Interviewer: The target is a DprA-like ssDNA binding protein: MVWVGITGHRPERLEDHEDAVKELISEALQHYGATRLFQGMAAGVDLWSAKEAWKLKIPYTACKPWAGHLPRVGDMIEYTKVIKHADQIVDVSPHFEYPGPWVYGKRNEFIVDSARAMIAVWDGQPYGGTYHCISYAWSKSIPVLRIDPEEREIGYVSEEVPF

The starting minibinder is: MKYKFESFNDPDLQVEVFKNPKKLAIVRKVLENDGSKSSKRLLEMMKDIEKLSDEEIIDIAYSFFDFIFGSKKLMDRFLKLINQ

Modelled complex:
Amino acid sequence: MVWVGITGHRPERLEDHEDAVKELISEALQHYGATRLFQGMAAGVDLWSAKEAWKLKIPYTACKPWAGHLPRVGDMIEYTKVIKHADQIVDVSPHFEYPGPWVYGKRNEFIVDSARAMIAVWDGQPYGGTYHCISYAWSKSIPVLRIDPEEREIGYVSEEVPF
Amino acid sequence: MKYKFESFNDPDLQVEVFKNPKKLAIVRKVLENDGSKSSKRLLEMMKDIEKLSDEEIIDIAYSFFDFIFGSKKLMDRFLKLINQ
């Protein structure tokens, strides 16, 4: 039983890489022999990963930051399908009212805490929510399989120690 | 300088930029100058920002910062303007 979490960039950071990223997510899920995916319902990698898992018949948990979380207007159709096909839906904050910006970090921590291994679609820049999620995974000794969207490569990545 | 690039890893600061009219004007200027498809999409999402809910503003802020974190050119331009 291999429960896998995913993190990755929003679409605007992956402009010309969407199709390649989707393909590499499928490869990463198969590499791990994933039996469940945890993804965060954000535009971009999160929503794409749910579709890839569904194609592979891998059940996934939709990890909403809070119960009232809504998609971008342009994402409504995709978001609705992802929710419809989810094996489980978890509201990290159970209240319908928006609880504050901290909830996105807690959603990331929940995903990592639920997983034995992570997939990260990450361009290598040490900034933003994807990096925060990767850093948390490293702090918990959870392996991170990186998909490099520019080089279109998959490989494990470890926290660098300054020297 | 007042802000370093690393300052914007703080998600509360990202949101504060979008709620401060002077800082938001800098965001618009960076996006307008860039002119990419992603910049045009972000500008459209932040149209009439005063009518948006807090969660909508936060989503746009995170999307903007995620976007510029992938581009040294945009990060440098943003830092130059925000620190004036």
């Amino acid at each position: 039983m291999v429960w896998v979490g995913i993190t990755g960039h929003r679409p605007e950071r992956l402009e010309d890489h969407e199709d390649a990223v989707k393909e590499l997510i499928s490869e990463a899920l198969q590499h791990y022999g994933a039996t469940r995916l945890f993804q965060g319902m954000a535009a971009g990698v999160d929503l794409w990963s749910a579709k890839e898992a569904w194609k592979l018949k891998i059940p996934y948990t939709a990890c909403k930051p809070w119960a009232g979380h809504l998609p971008r207007v342009g994402d409504m159709i995709e978001y609705t399908k992802v929710i419809k096909h989810a094996d489980q839906i978890v509201d990290v904050s159970p209240h319908f009212e928006y609880p504050g910006p901290w909830v996105y970090g807690k959603r990331n921590e929940f995903i990592v805490d639920s997983a034995r291994a992570m997939i990260a679609v990450w361009d290598g820049q040490p900034y933003g929510g994807t990096y925060h999620c990767i850093s948390y995974a490293w702090s918990k000794s959870i392996p991170v399989l990186r998909i490099d969207p520019e080089e279109r490569e998959i490989g494990y990545v470890s926290e660098e120690v300054p020297f | 300088m007042k802000y370093k690039f690393e300052s914007f890893n703080d998600p509360d600061l990202q949101v504060e930029v979008f709620k401060n009219p002077k800082k938001l004007a800098i965001v618009r200027k960076v996006l307008e100058n860039d002119g990419s498809k992603s910049s045009k999409r972000l500008l459209e999402m932040m149209k009439d920002i005063e009518k948006l809910s807090d969660e909508e503003i936060i989503d746009i802020a995170y999307s903007f910062f995620d976007f510029i974190f992938g581009s040294k050119k945009l990060m440098d331009r943003f830092l130059k303007l925000i620190n004036q």

Designer: Every structure and outcome here is a computer prediction, with nothing measured in a lab.

Interviewer: The first variant combines D12->I, R41->W and F69->W. The binder's D12 grazes target P101, R41 forms a salt bridge with target E12, and F69 rests against target Y127 and G128. What happens?

Designer: It falls far behind the start in the prediction, with no reliable binding arrangement. Losing the salt bridge or adding bulky rings could be responsible, but the effects can't be separated. The start remains the template, the design we mutate.

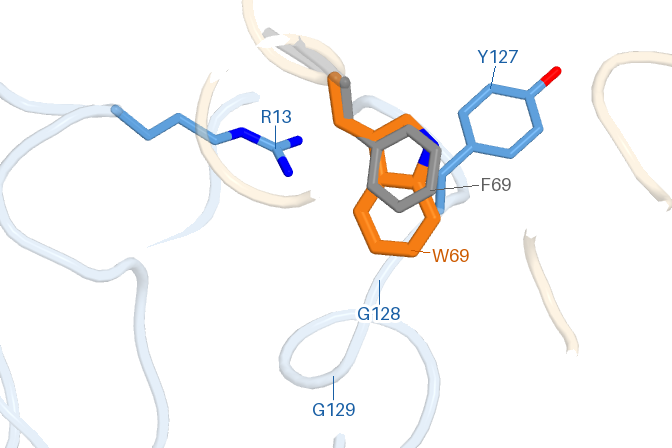
F69->W overlaid on the template's pose near target R13, Y127 and G128, with the old side chain gray, the new one orange and target residues blue. The close-ups each come from a single predicted structure, whose polar contacts are dashed; the discussion ignores those that don't recur across predictions.

Interviewer: What about S38->H? This serine hydrogen-bonds to the target's E15 and E12 backbone.

Designer: Predicted affinity decreases sharply, and the binder's placement becomes uncertain. A histidine ring probably can't make those bonds in the space a small hydroxyl occupies.

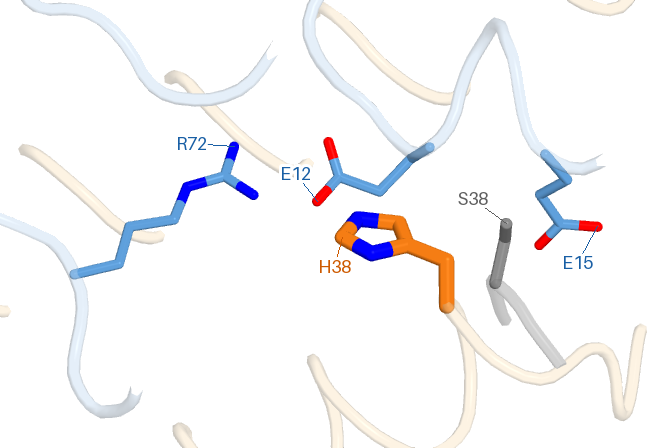
S38->H beside target E12, E15 and R72.

Interviewer: Next come N9->G, E55->M and G70->W. N9 meets the target's Y127 and bonds to its G128 backbone, E55 lies against its W66 and Y98, and G70 skims its R13 and D123.

Designer: This variant underperforms badly in silico, yielding no trustworthy complex. Glycine can't supply asparagine's side-chain hydrogen bond, and tryptophan may crowd position 70, though neither cause is isolated.

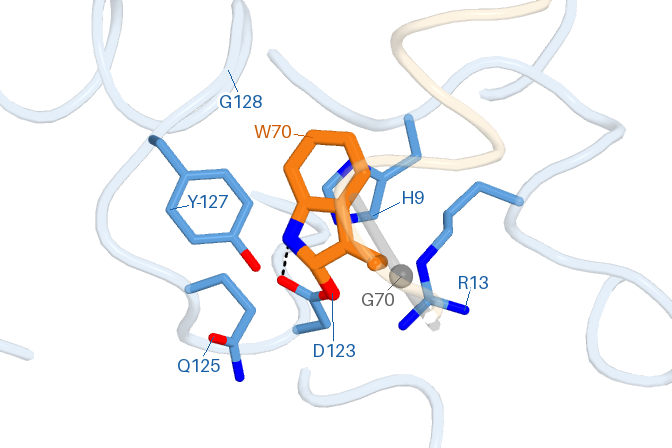
G70->W among target R13, D123 and Q125.

Interviewer: And F69->M alone, replacing the ring against target Y127 and G128?

Designer: It comes out behind in the prediction, without a dependable pose. Flexible methionine may cover that loop less well than a flat ring.

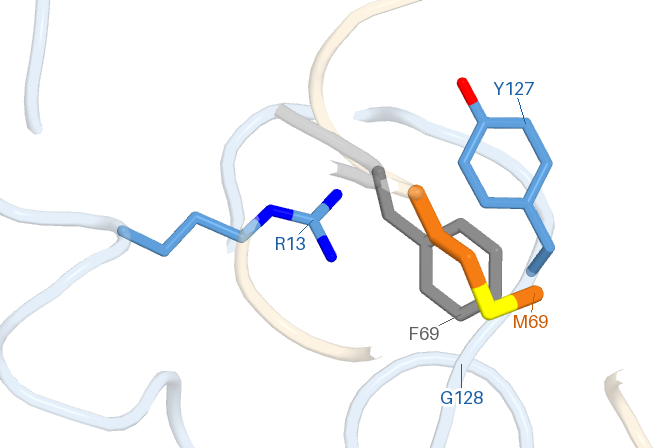
F69->M near target R13, Y127 and G128.

Interviewer: How about F5->I, N9->Y and D66->L? F5 and N9 both touch target Y127. D66 hydrogen-bonds to the target's H9 and R10 backbone and pairs with its R13.

Designer: There is a large decrease in predicted affinity, and no convincing placement. I suspect leucine's inability to make aspartate's polar contacts, but the other mutations may contribute.

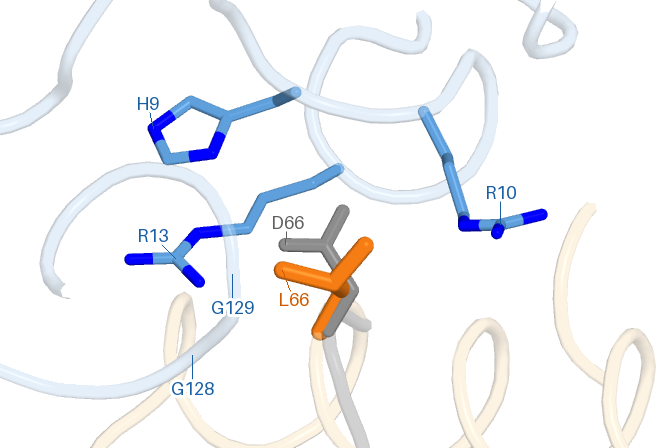
D66->L overlaid on the template's pose, with target H9, R10 and R13.

Interviewer: What does E55->H do, where the glutamate lies against target W66 and Y98?

Designer: It outperforms the template by a wide margin in silico and replaces it. Histidine touches the same aromatic residues, which plausibly prefer a largely neutral ring to a negative charge. The gain comes even though binder D66 loses its contacts with target R13.

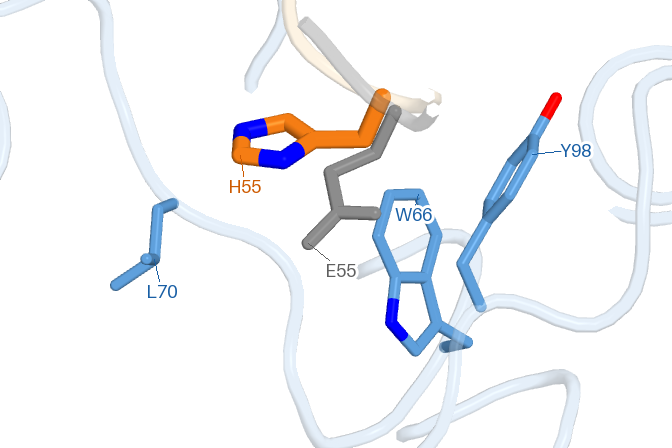
E55->H with target W66, L70 and Y98.

Interviewer: In this template, binder Y62 leans on target R10 and Y104. What follows from Y62->A?

Designer: Predicted affinity decreases steeply. Alanine hardly reaches R10 and loses Y104, while binder D66 loses its bond to target H9 and binder D59 its salt bridge to target R72. The ring seems to fill space and steady its polar neighbours.

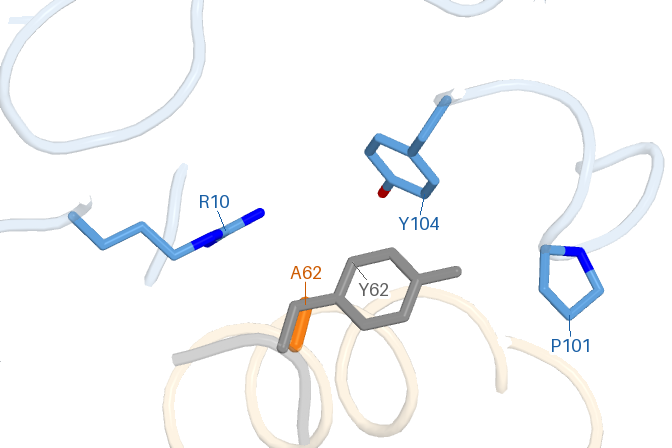
Y62->A facing target R10, P101 and Y104.

Interviewer: Take F5->I, R41->K and I58->T together. F5 touches target Y127, R41 pairs with target E12 near the like-charged R72, and I58 sits against target Y98 and Y104.

Designer: The trio comes out ahead in the prediction and is carried forward. I5 and K41 preserve the earlier contacts, while T58 hydrogen-bonds to Y98 and touches target P101 and Y104. Binder E6 also reaches Y127, and binder S63 bonds to E12. The added hydrogen bonds may help, but no single mutation can take the credit.

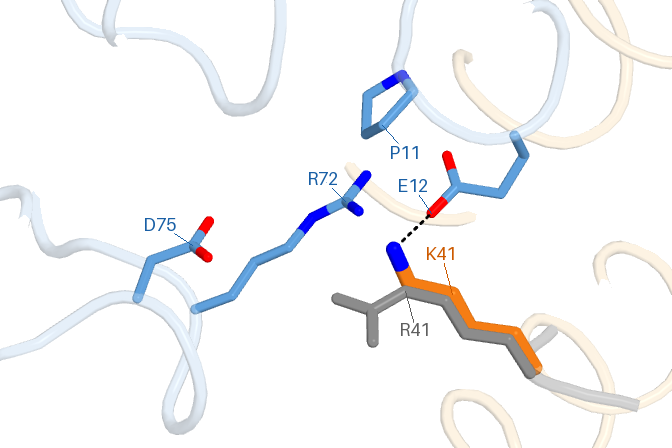
R41->K near target E12 and R72.

Interviewer: And Y62->F? Besides touching target R10 and Y104, the tyrosine now hydrogen-bonds to the target's P101 backbone.

Designer: Predicted affinity increases, so F62 joins the template. The ring keeps both neighbours without that bond, and binder D59 and M75 gain packing against target R72 and Y127, respectively. Together with the alanine result, this suggests the ring matters and the hydroxyl is dispensable.

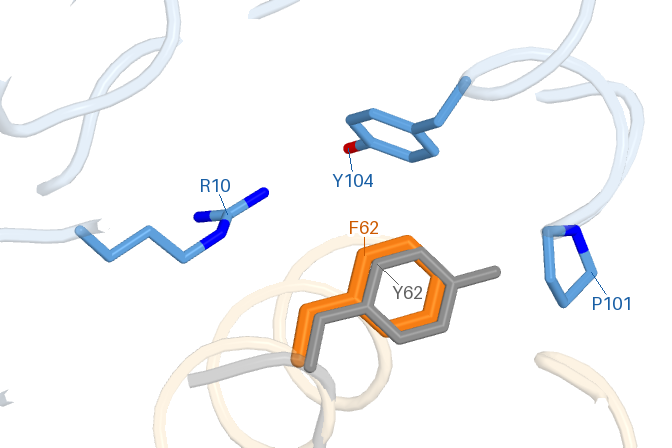
Y62->F beside target R10, P101 and Y104.

Interviewer: What of E6->K, L42->M and M45->I? The original residues contact target Y127, E12 and R72, in that order.

Designer: The prediction is about level, and the template stays. M42 still meets E12, while K6 and I45 make only glancing contact. These positions appear tolerant, unless opposing effects cancel.

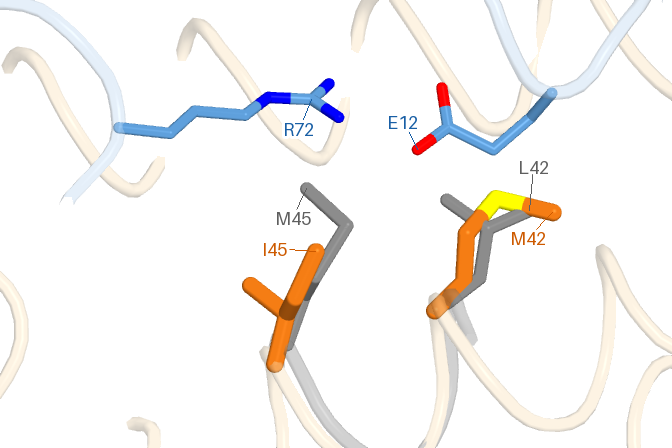
M45->I and L42->M with target E12 and R72.

Interviewer: Suppose M45->D comes alone, replacing the methionine against target R72.

Designer: Predicted affinity is essentially unchanged, so methionine stays. Aspartate forms a salt bridge with R72 but also sits near the target's negative E12, so repulsion may offset the attraction.

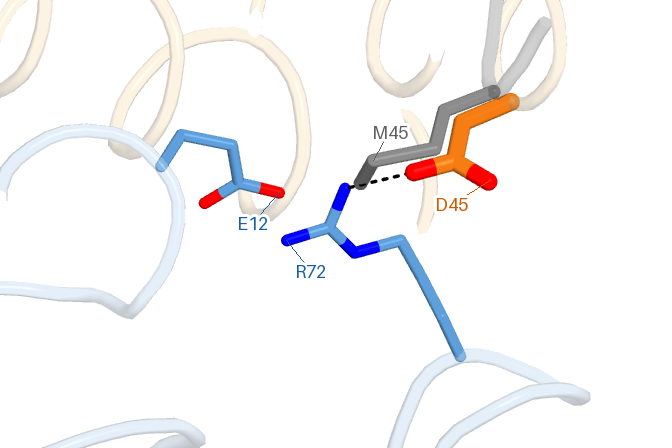
M45->D near target E12 and R72.

Interviewer: How does D66->K fare? The aspartate is bonded to the target's H9 and R10 backbone.

Designer: It underperforms heavily in silico, with no credible docking. Lysine is longer, oppositely charged and unable to accept those hydrogen bonds. Like the variant containing leucine here, it points to a site suited to a short acidic side chain.

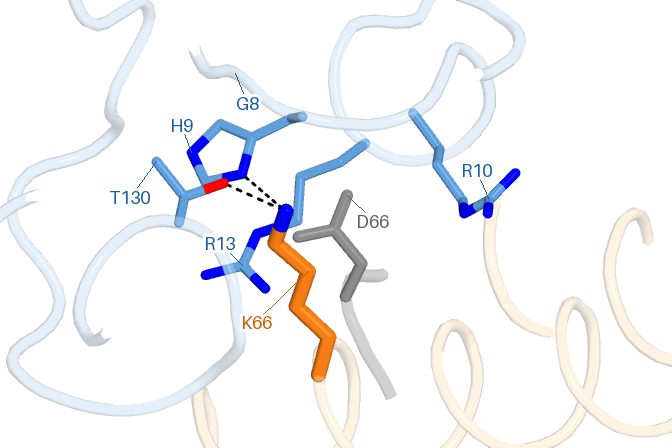
D66->K among target H9, R10 and R13.

Interviewer: Then G70->D, where glycine only brushes target R13, D123 and Q125?

Designer: It comes out behind in the prediction. Aspartate gains a salt bridge to R13 and a hydrogen bond to Q125, but approaches the target's acidic D123 and E150. Binder M45 and M75 also lose contacts. Those costs probably outweigh the new bonds.

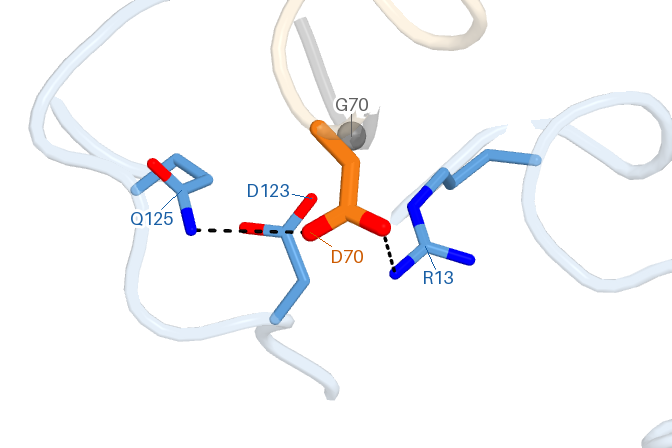
G70->D with target R13, D123 and Q125.

Interviewer: Binder D59 forms salt bridges with target R10 and R72. What happens with D59->Y?

Designer: Predicted affinity decreases greatly. Tyrosine lies against both arginines and target A43, but the salt bridges are gone. Packing apparently can't substitute for a negative charge between two positive ones.

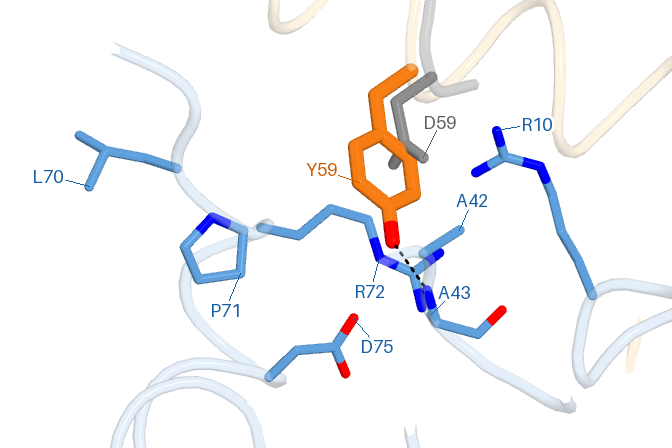
D59->Y among target R10, A43 and R72.

Interviewer: Consider E6->L, D54->L and D59->F. E6 touches target Y127, D54 touches target Y98, and D59 bridges those arginines.

Designer: This variant lands far behind the template in the prediction. Both leucines keep their tyrosine partners, but F59 merely rests against R72, and binder T58 slips off target P101 and Y104. The missing charge at 59 is the likeliest cause, given D59->Y, although the leucines aren't tested separately.

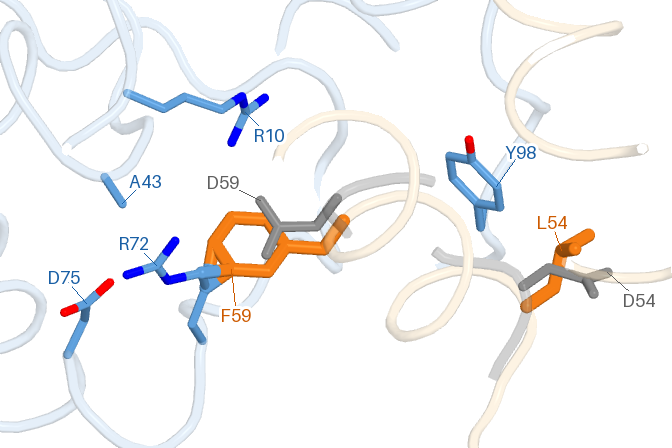
D59->F and D54->L with target R10, R72 and Y98.

Interviewer: What about D12->V, V15->Y and F62->Y? D12 grazes target P101, V15 sits against it, and F62 contacts target R10 and Y104.

Designer: The combination underperforms in silico. Positions 12 and 15 keep similar contacts, while Y62 retains R10 but trades Y104 for target G129. That fits the earlier preference for phenylalanine, without excluding effects from the other mutations.

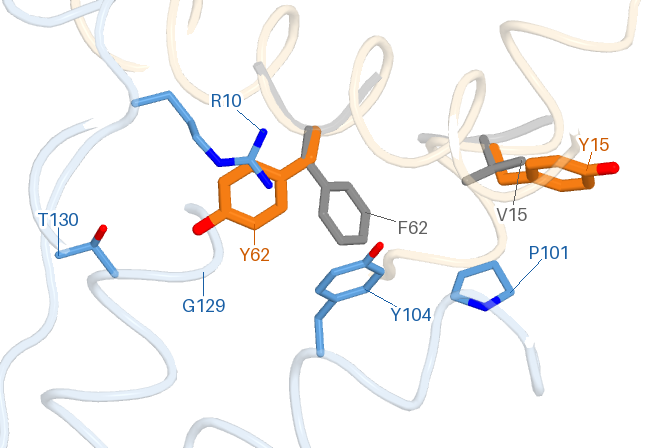
F62->Y and V15->Y near target R10, P101, Y104 and G129.

Interviewer: Which design ranks highest overall?

Designer: The template carrying F5->I, R41->K, E55->H, I58->T and Y62->F. It far outperforms the start in silico, and its interface is confidently predicted.

Its sequence is: MKYKIESFNDPDLQVEVFKNPKKLAIVRKVLENDGSKSSKKLLEMMKDIEKLSDHEITDIAFSFFDFIFGSKKLMDRFLKLINQ

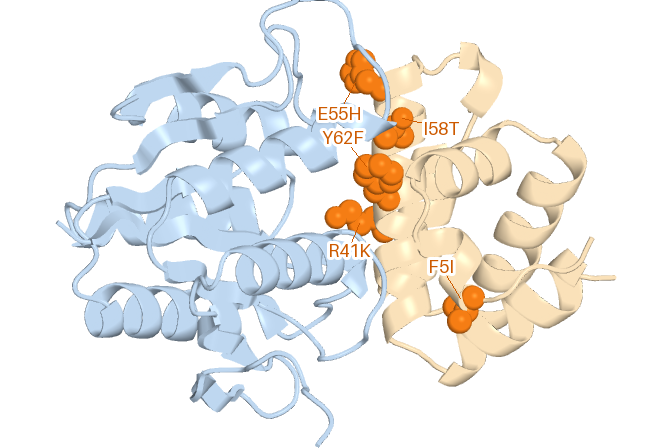
The whole final complex, with the target pale blue, the binder pale orange and side chains that differ from the start as orange spheres.

Interviewer: What does this target want from a binder?

Designer: The predictions favor an interface centred on the binder's fifth helix, mixing short acids with rings. Aspartate at 59 pairs with target R10 and R72, and aspartate at 66 bonds to the target's H9 and R10 backbone. Histidine at 55 lies against target W66, L70 and Y98. Phenylalanine suits both 62, against target R10 and Y104, and 69, against target Y127 and G128.

Around that core, they favor a small serine at 38 for target E12 and E15. Isoleucine at 5, lysine at 41 and threonine at 58 are supported only as a group, while 6, 42 and 45 seem more forgiving. They argue against replacing the acids at 59 and 66, removing the rings at 62 and 69, or adding bulk at 38. Position 70 looks best left as glycine, since an acid there meets like charges as well as a partner.